Our target is a CHRD domain of Sog, a dorsal-ventral patterning protein from Drosophila melanogaster, and our starting design is a 64-residue minibinder.

Target sequence: QTELFSSLLEAPLPDGKTDPQLAGAGGTAIVSTSSGAASSMHLTLVFNGVFGAEEYADAALSVKIELAERKEVIFDEIPRVRKPSAEINVLELSSPISIQNLRLMSRGKLLLTVESKKYPHLRIQGHIVTRAS

Starting design: MSRRERRPGMTDEEWRELIEAIEDLKERIPDRLARNPHYTEERFRRNLEILLEASIDNLRRHSR

Computed backbone of the complex, before any changes:
Amino acid sequence: QTELFSSLLEAPLPDGKTDPQLAGAGGTAIVSTSSGAASSMHLTLVFNGVFGAEEYADAALSVKIELAERKEVIFDEIPRVRKPSAEINVLELSSPISIQNLRLMSRGKLLLTVESKKYPHLRIQGHIVTRAS
Amino acid sequence: MSRRERRPGMTDEEWRELIEAIEDLKERIPDRLARNPHYTEERFRRNLEILLEASIDNLRRHSR
Repeated sequence: QTELFSSLLEAPLPDGKTDPQLAGAGGTAIVSTSSGAASSMHLTLVFNGVFGAEEYADAALSVKIELAERKEVIFDEIPRVRKPSAEINVLELSSPISIQNLRLMSRGKLLLTVESKKYPHLRIQGHIVTRAS
Repeated sequence: MSRRERRPGMTDEEWRELIEAIEDLKERIPDRLARNPHYTEERFRRNLEILLEASIDNLRRHSR
């Protein structure tokens, strides 16, 4: 059984403290989950604007999933990047997911974050949402 | 069937859910553009096209 989720990722709002390299940052994602014999998660994400400068082009990225109500990272993995460019990146991940975390996702409790491991303030983030609402 | 039809290994339900998720993202574009003038509608729509194609490939590889 497969369930799909989406996320619209944004950098922090401009307030005079946002890194100028984040001023066009954004991404979109689809998360697919399967709850058959073993629960799994498959993430596809397209983003741009986060690491547009050449000095950041090779920065290692992490994909994190966090509980939205508190600072708890429940998932942190290095994604596979398929079409790197100055403007557009496609990220893929496949991972087991616990039944507990799958249920948190279905209840809308999780945030998806892509961030630089070297420069953690360079990041985009969005809620993982189900279509039903 | 060479156009954007469902691939083997993807159910009709998976296809419908994917298309609907992409459409839900499209519906959020106007609010995003209003909050971030550095991002264009063309860039968003292009990203969604790429997301759809990449998600089709991903679901085909991992669907059972």

The binder lays two helices across the target's strands. Helix 1 places Leu18, Ile22 and Leu25 along target Leu4, Ile30, Ser6 and Leu8. Helix 2 sets Phe44 on target Thr28, and Leu51 among target Thr28, Ala29, Ile30, Thr44 and Val46. The connecting loop rests near target Gly24, and salt bridges reach target Glu10, Glu87, Glu92 and Arg131. All the structures and binding effects we discuss are computed, not measured.

## Binder positions 38 and 62

We begin with p.His38Gly and p.His62Ala, and the modelled interaction gets weaker. The binder's loop gives up its packing on target Ala23, while the end of helix 2 lets go of target His42. Either loss could matter, and this pair cannot separate them.

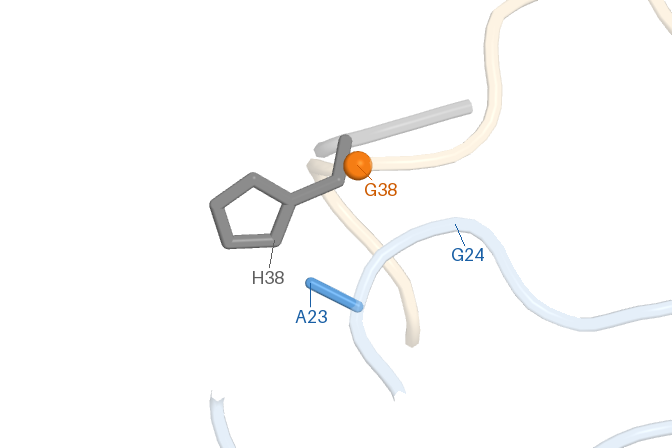
Here is p.His38Gly near target Ala23 and Gly24, with the old side chain gray, the new one orange and target residues blue. Dashes in these pictures mark polar contacts in a single prediction; the text goes by what most predictions agree on, which may be fewer bonds.

## Binder positions 22 and 44

Together, p.Ile22Met and p.Phe44Thr are strongly disfavored by the calculation. Originally, Ile22 touches target Ile30 and Phe44 covers target Leu8 and Thr28. Threonine may be too small to replace that ring, but this candidate has no reliable predicted placement, so we cannot assign the cause.

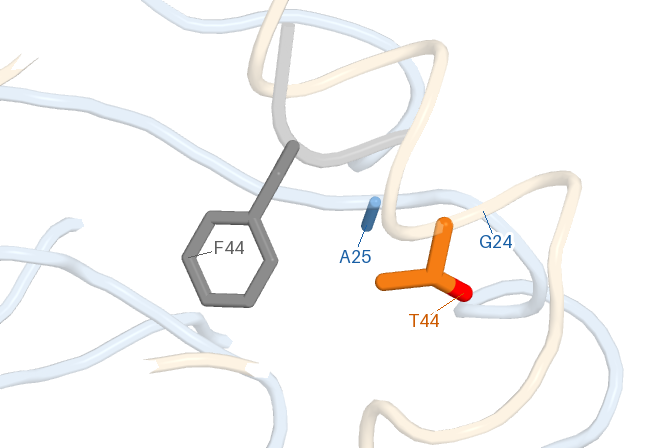
The old binder is laid onto the new pose to show p.Phe44Thr, with target Gly24 and Ala25.

## Binder position 50

On its own, p.Ile50Lys is predicted to be deleterious. Lysine keeps isoleucine's contacts with target Val46 and Ile88 and even reaches Val90. These are all nonpolar, so they probably suit a branched hydrocarbon better than a flexible, charged chain.

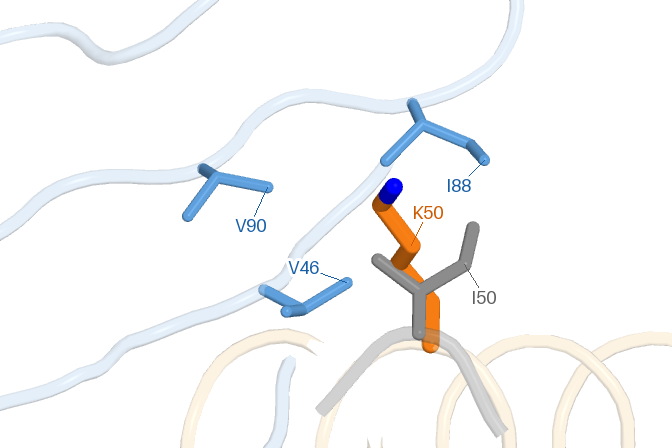
We see p.Ile50Lys beside target Val46, Ile88 and Val90.

## Binder positions 32 and 39

The pair p.Arg32Glu and p.Tyr39Asn is predicted to be neutral. Position 32 loses its hydrogen bonds to the target backbone and puts a negative charge near target Glu10. Asn39 keeps only target Gly24 from tyrosine's broad footprint. The contacts do not explain why this costs so little.

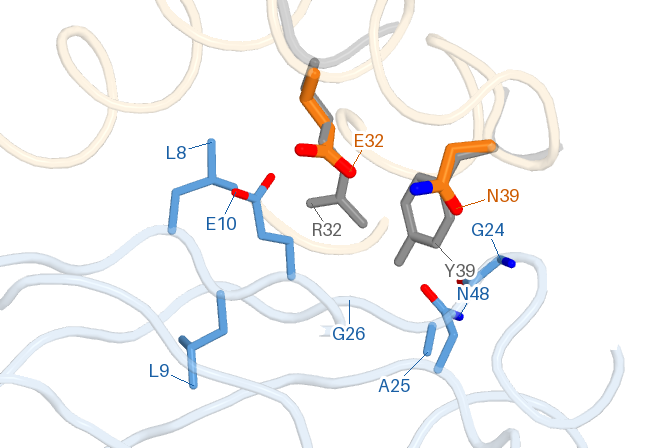
Both p.Arg32Glu and p.Tyr39Asn appear with target Glu10, Gly24 and Asn48.

## Binder positions 35 and 43

With p.Arg35Phe and p.Arg43Tyr, the modelled interaction gets weaker. The arginines form salt bridges with target Glu10 and Glu87, whereas the rings only graze target Leu13 and Asn48. This candidate seems to surrender charge pairing for very little packing.

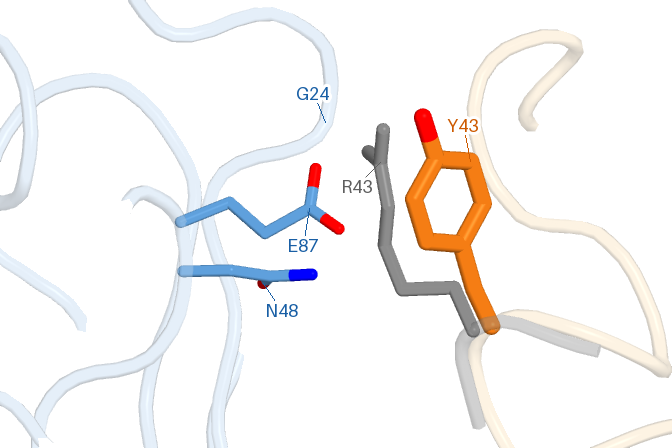
Target Gly24, Asn48 and Glu87 are drawn with p.Arg43Tyr.

## Binder positions 17 and 47

The calculation disfavors p.Glu17Tyr with p.Asn47Trp. Tyr17 stays on target Leu4 but loses the salt bridge to Arg131. Trp47 spreads from target Val46 onto Gly26, Gly27, Asn48 and Ile88. Meanwhile, binder Ile22 and Leu25 lose contacts, so the added bulk may disturb how helix 1 sits.

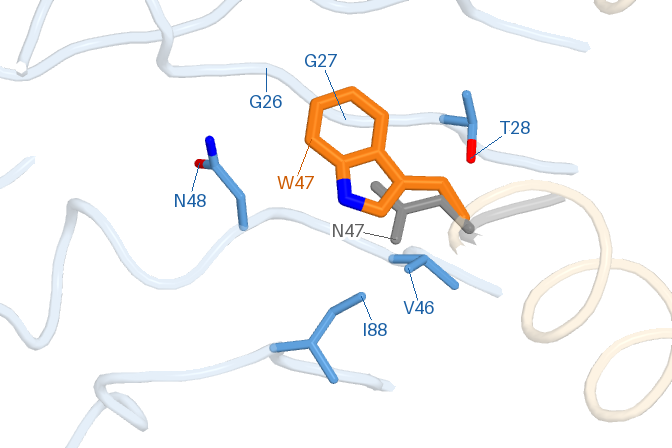
This view shows p.Asn47Trp with target Gly26, Val46, Asn48 and Ile88.

## Binder positions 13 and 54

Combining p.Glu13Arg and p.Ala54Leu makes the modelled interaction slightly stronger. Glu13 has no steady partner, but Arg13 hydrogen-bonds to the backbone of target Thr2. Leu54 settles against target Thr44 and Val90, which alanine hardly reaches, plausibly filling a gap. Either could help, and both are carried forward.

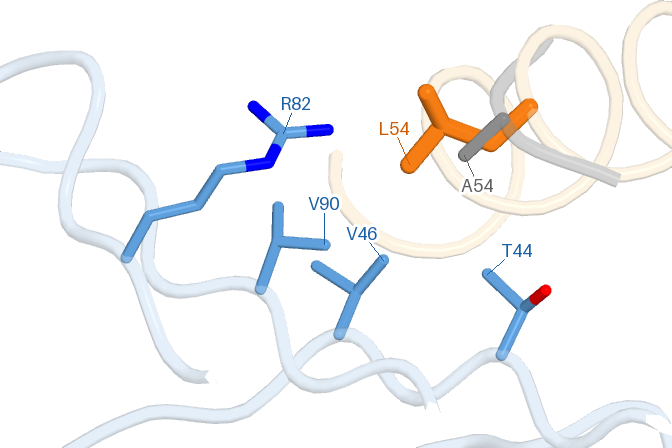
Here p.Ala54Leu is shown among target Thr44, Val46, Arg82 and Val90.

## Binder positions 50 and 58

Against the best design so far, p.Ile50Lys with p.Asn58Glu is predicted to be neutral. Lys50 still lies on target Val46 and Ile88. Glu58 stays against target His42 but lacks asparagine's hydrogen bonds to it and to Ser32. Glutamate or the new background may offset lysine's earlier cost. We set this candidate aside.

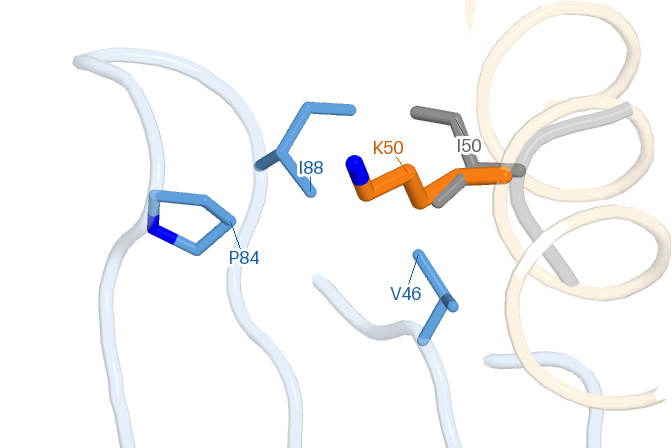
Target Val46, Pro84 and Ile88 accompany p.Ile50Lys.

## Binder positions 17 and 58

The calculation slightly favors p.Glu17Leu with p.Asn58Glu. Position 17 still meets target Leu4, now leucine against leucine, which is plausibly a better match. Glu58 again touches target His42 without the hydrogen bonds, and binder Arg13 gains a salt bridge to target Glu3. We keep both changes, without knowing their separate effects.

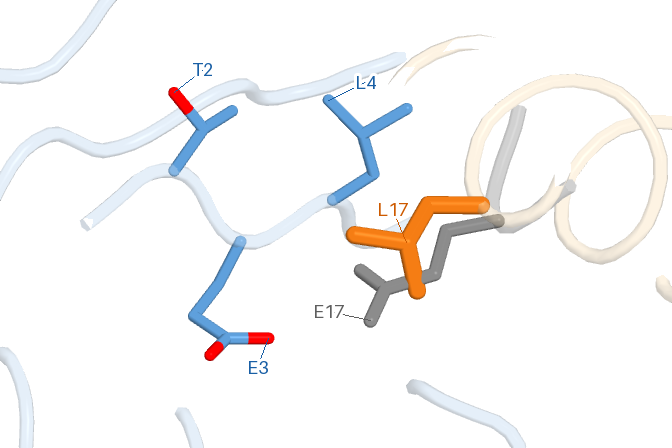
We see p.Glu17Leu alongside target Thr2, Glu3 and Leu4.

## Binder position 39

After p.Tyr39Met, the modelled interaction is about the same. Methionine keeps the loop against target Gly24 and Ala25 but loses tyrosine's hydrogen bonds to target Gly26 and Asn48. Those bonds apparently add little, though we retain tyrosine.

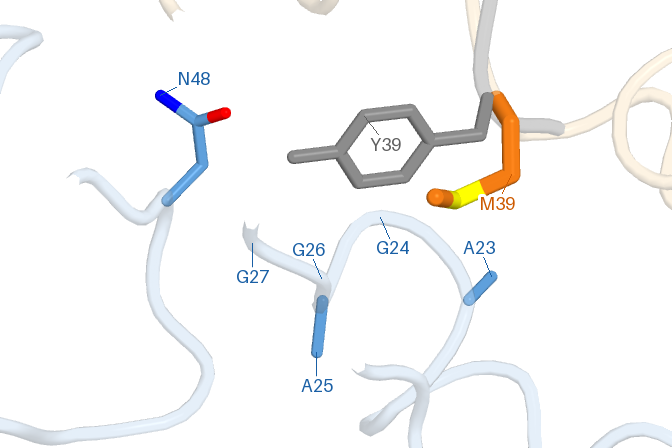
This close-up shows p.Tyr39Met with target Gly24, Ala25, Gly26 and Asn48.

## Binder positions 20 and 24

Next come p.Glu20Asp and p.Asp24Ala, together predicted to be neutral. Either acid at position 20 only brushes target Arg131, while Ala24 rests against it more than aspartate does. This stretch of helix 1 seems tolerant, and neither change is kept.

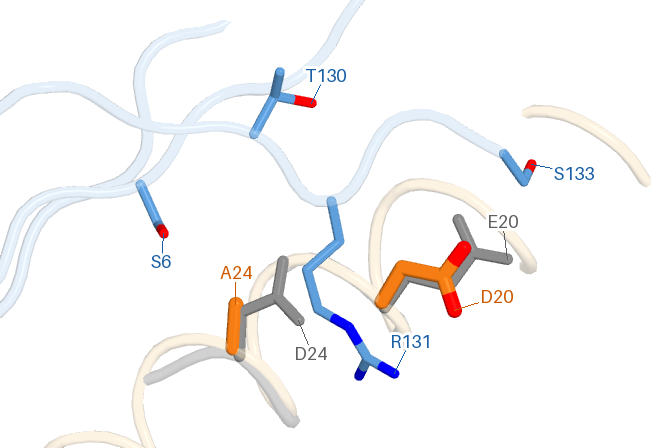
Both p.Asp24Ala and p.Glu20Asp appear with target Ser6, Thr130, Arg131 and Ser133.

## Binder positions 22 and 39

The calculation neither favors nor disfavors p.Ile22Trp with p.Tyr39Thr. Despite its size, tryptophan only skims target Ile30, as isoleucine now does. Thr39 retains just a faint touch on target Gly24, again suggesting that tyrosine's contacts are dispensable. The best design so far stands.

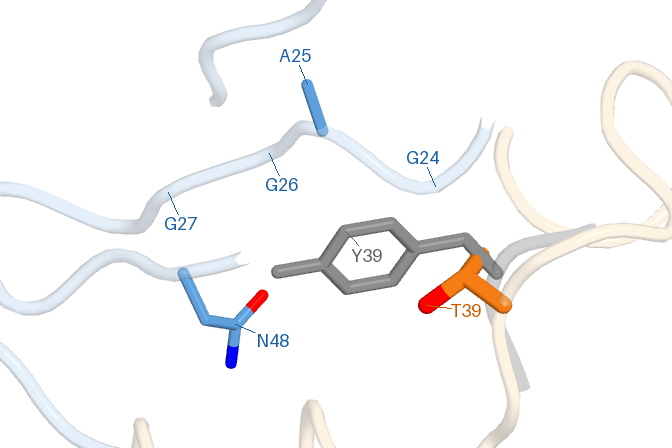
Target Gly24, Ala25, Gly26 and Asn48 are drawn with p.Tyr39Thr.

## Binder positions 58 and 62

Introducing p.Glu58Gln and p.His62Leu leaves the modelled interaction essentially unchanged. Gln58 keeps the contact with target His42, and Leu62 joins it there, whereas histidine only grazes target Ser34. The added packing brings no evident net gain, so we adopt neither.

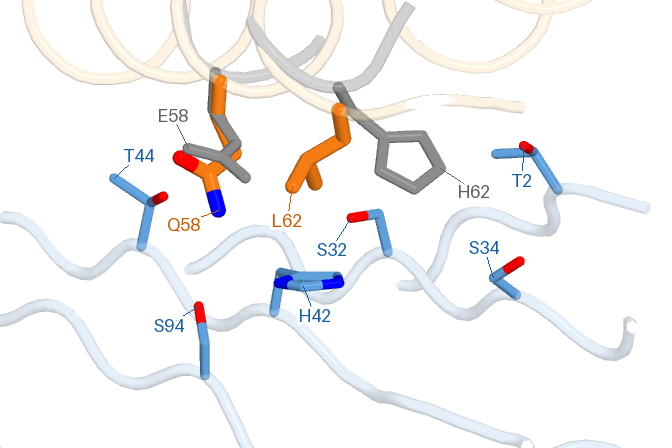
Here are p.Glu58Gln and p.His62Leu with target Ser32, Ser34 and His42.

## Binder position 36

The single change p.Asn36Val is disfavored by the calculation. This loop residue trades a faint contact with target Ala23 for faint ones with Leu13 and Thr18. Nearby, binder His38 and Tyr39 lose some packing, so the branched valine may act indirectly by reshaping the loop.

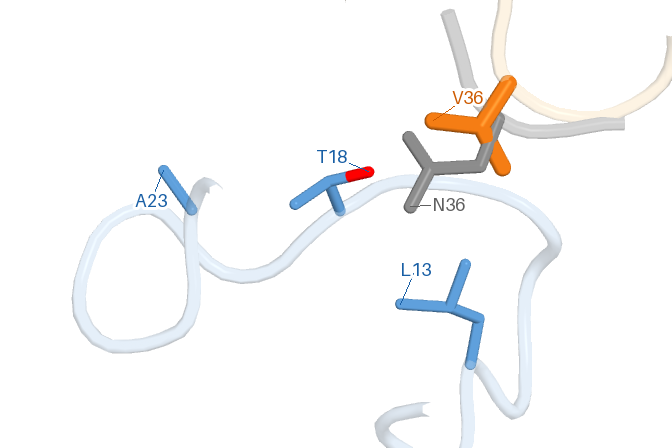
We see p.Asn36Val with target Leu13, Thr18 and Ala23.

## Binder positions 43 and 58

With p.Arg43Lys and p.Glu58Phe, the modelled interaction gets far weaker. Beforehand, Arg43 lies against target Asn48 and Glu58 against target His42, toward opposite ends of helix 2. Afterward, the binder cannot be placed with confidence, so contacts cannot tell us which change is responsible.

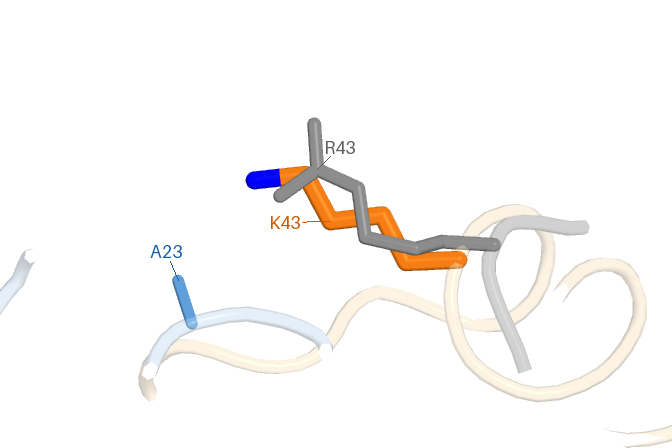
With the old binder laid onto the new pose, p.Arg43Lys is shown with target Ala23.

## Binder positions 32 and 62

Pairing p.Arg32Met with p.His62Glu is predicted to be slightly beneficial. Methionine keeps arginine's packing on target Leu8 and Glu10, while dropping its salt bridge and backbone hydrogen bond. Binder Ile29 also reaches target Leu8, so nonpolar coverage there may help. Glu62 shifts a light contact from target Ser34 to Ser32 and His42. Both go forward, their contributions unresolved.

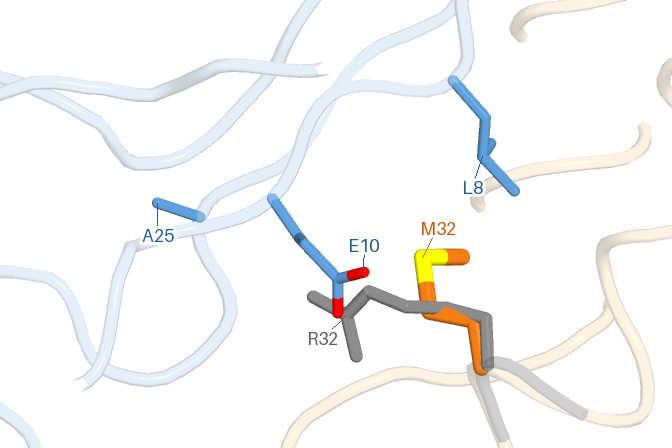
This view shows p.Arg32Met with target Leu8, Glu10 and Ala25.

## Binder position 38

Taken alone, p.His38Gly makes the modelled interaction slightly stronger, and we keep it. Glycine leaves target Ala23 and scarcely meets Gly24, but binder Arg43 gains a salt bridge to target Glu87. Perhaps a more flexible loop lets helix 2 settle. Our first candidate's setback may therefore reflect its other change, or the different background.

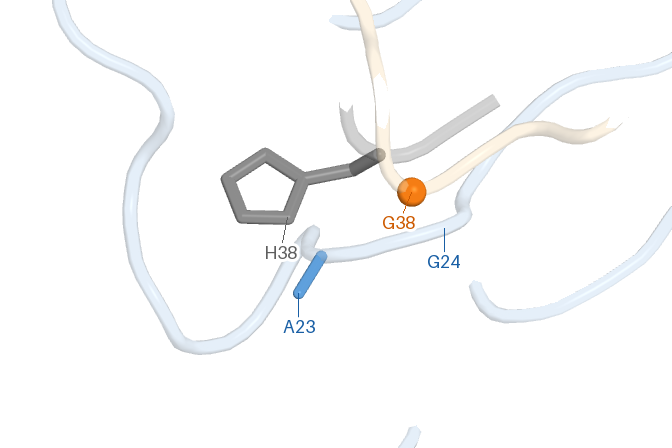
Target Ala23 and Gly24 are drawn with p.His38Gly.

## Binder position 47

The change p.Asn47Ile is predicted to be neutral. Isoleucine stays on target Val46 and adds Gly27 and Thr28, but gives up the hydrogen bond to target Asn48. The gain and loss may cancel, and asparagine stays.

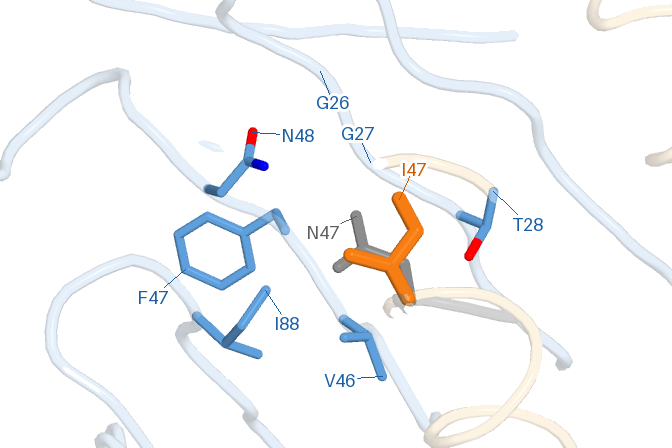
Here p.Asn47Ile is shown among target Gly27, Thr28, Val46 and Asn48.

## What this target wants

The best design overall carries p.Glu13Arg, p.Glu17Leu, p.Arg32Met, p.His38Gly, p.Ala54Leu, p.Asn58Glu and p.His62Glu. Each step is slight, yet its modelled interaction is far stronger than the starting design's, and its interface is confidently predicted.

Final design: MSRRERRPGMTDREWRLLIEAIEDLKERIPDMLARNPGYTEERFRRNLEILLELSIDELRRESR

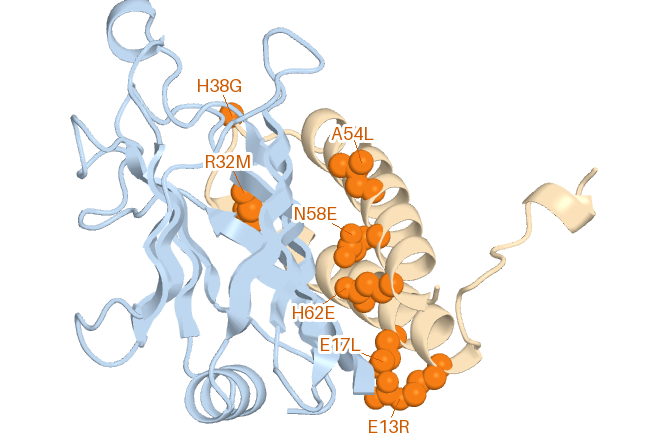
The whole final complex has the target in pale blue and the binder in pale orange, with side chains that differ from the start as orange spheres.

The predictions favor a largely nonpolar face against the target's strands. On helix 1, Leu17 and Leu18 cover target Leu4, while Leu25, Ile29 and Met32 gather around target Leu8. On helix 2, Phe44, Ile50, Leu51 and Leu54 cover the target patch containing Thr28, Thr44, Val46, Ile88 and Val90. Around that face, the favored design pairs binder Arg13 with target Glu3, binder Arg35 with target Glu10, and binder Arg43 and Arg46 with target Glu87. Much of this picture rests on contacts and paired changes, so individual contributions remain uncertain.

In the binder's loop, the predictions prefer asparagine to valine at 36, slightly favor glycine at 38, and tolerate several side chains at 39. They advise against lysine alone at 50, and against the combinations that shrink Phe44, replace Arg43, or put large rings at 17 and 47. They favor side chains that match the local surface, and extra contact alone does not reliably strengthen the modelled interaction.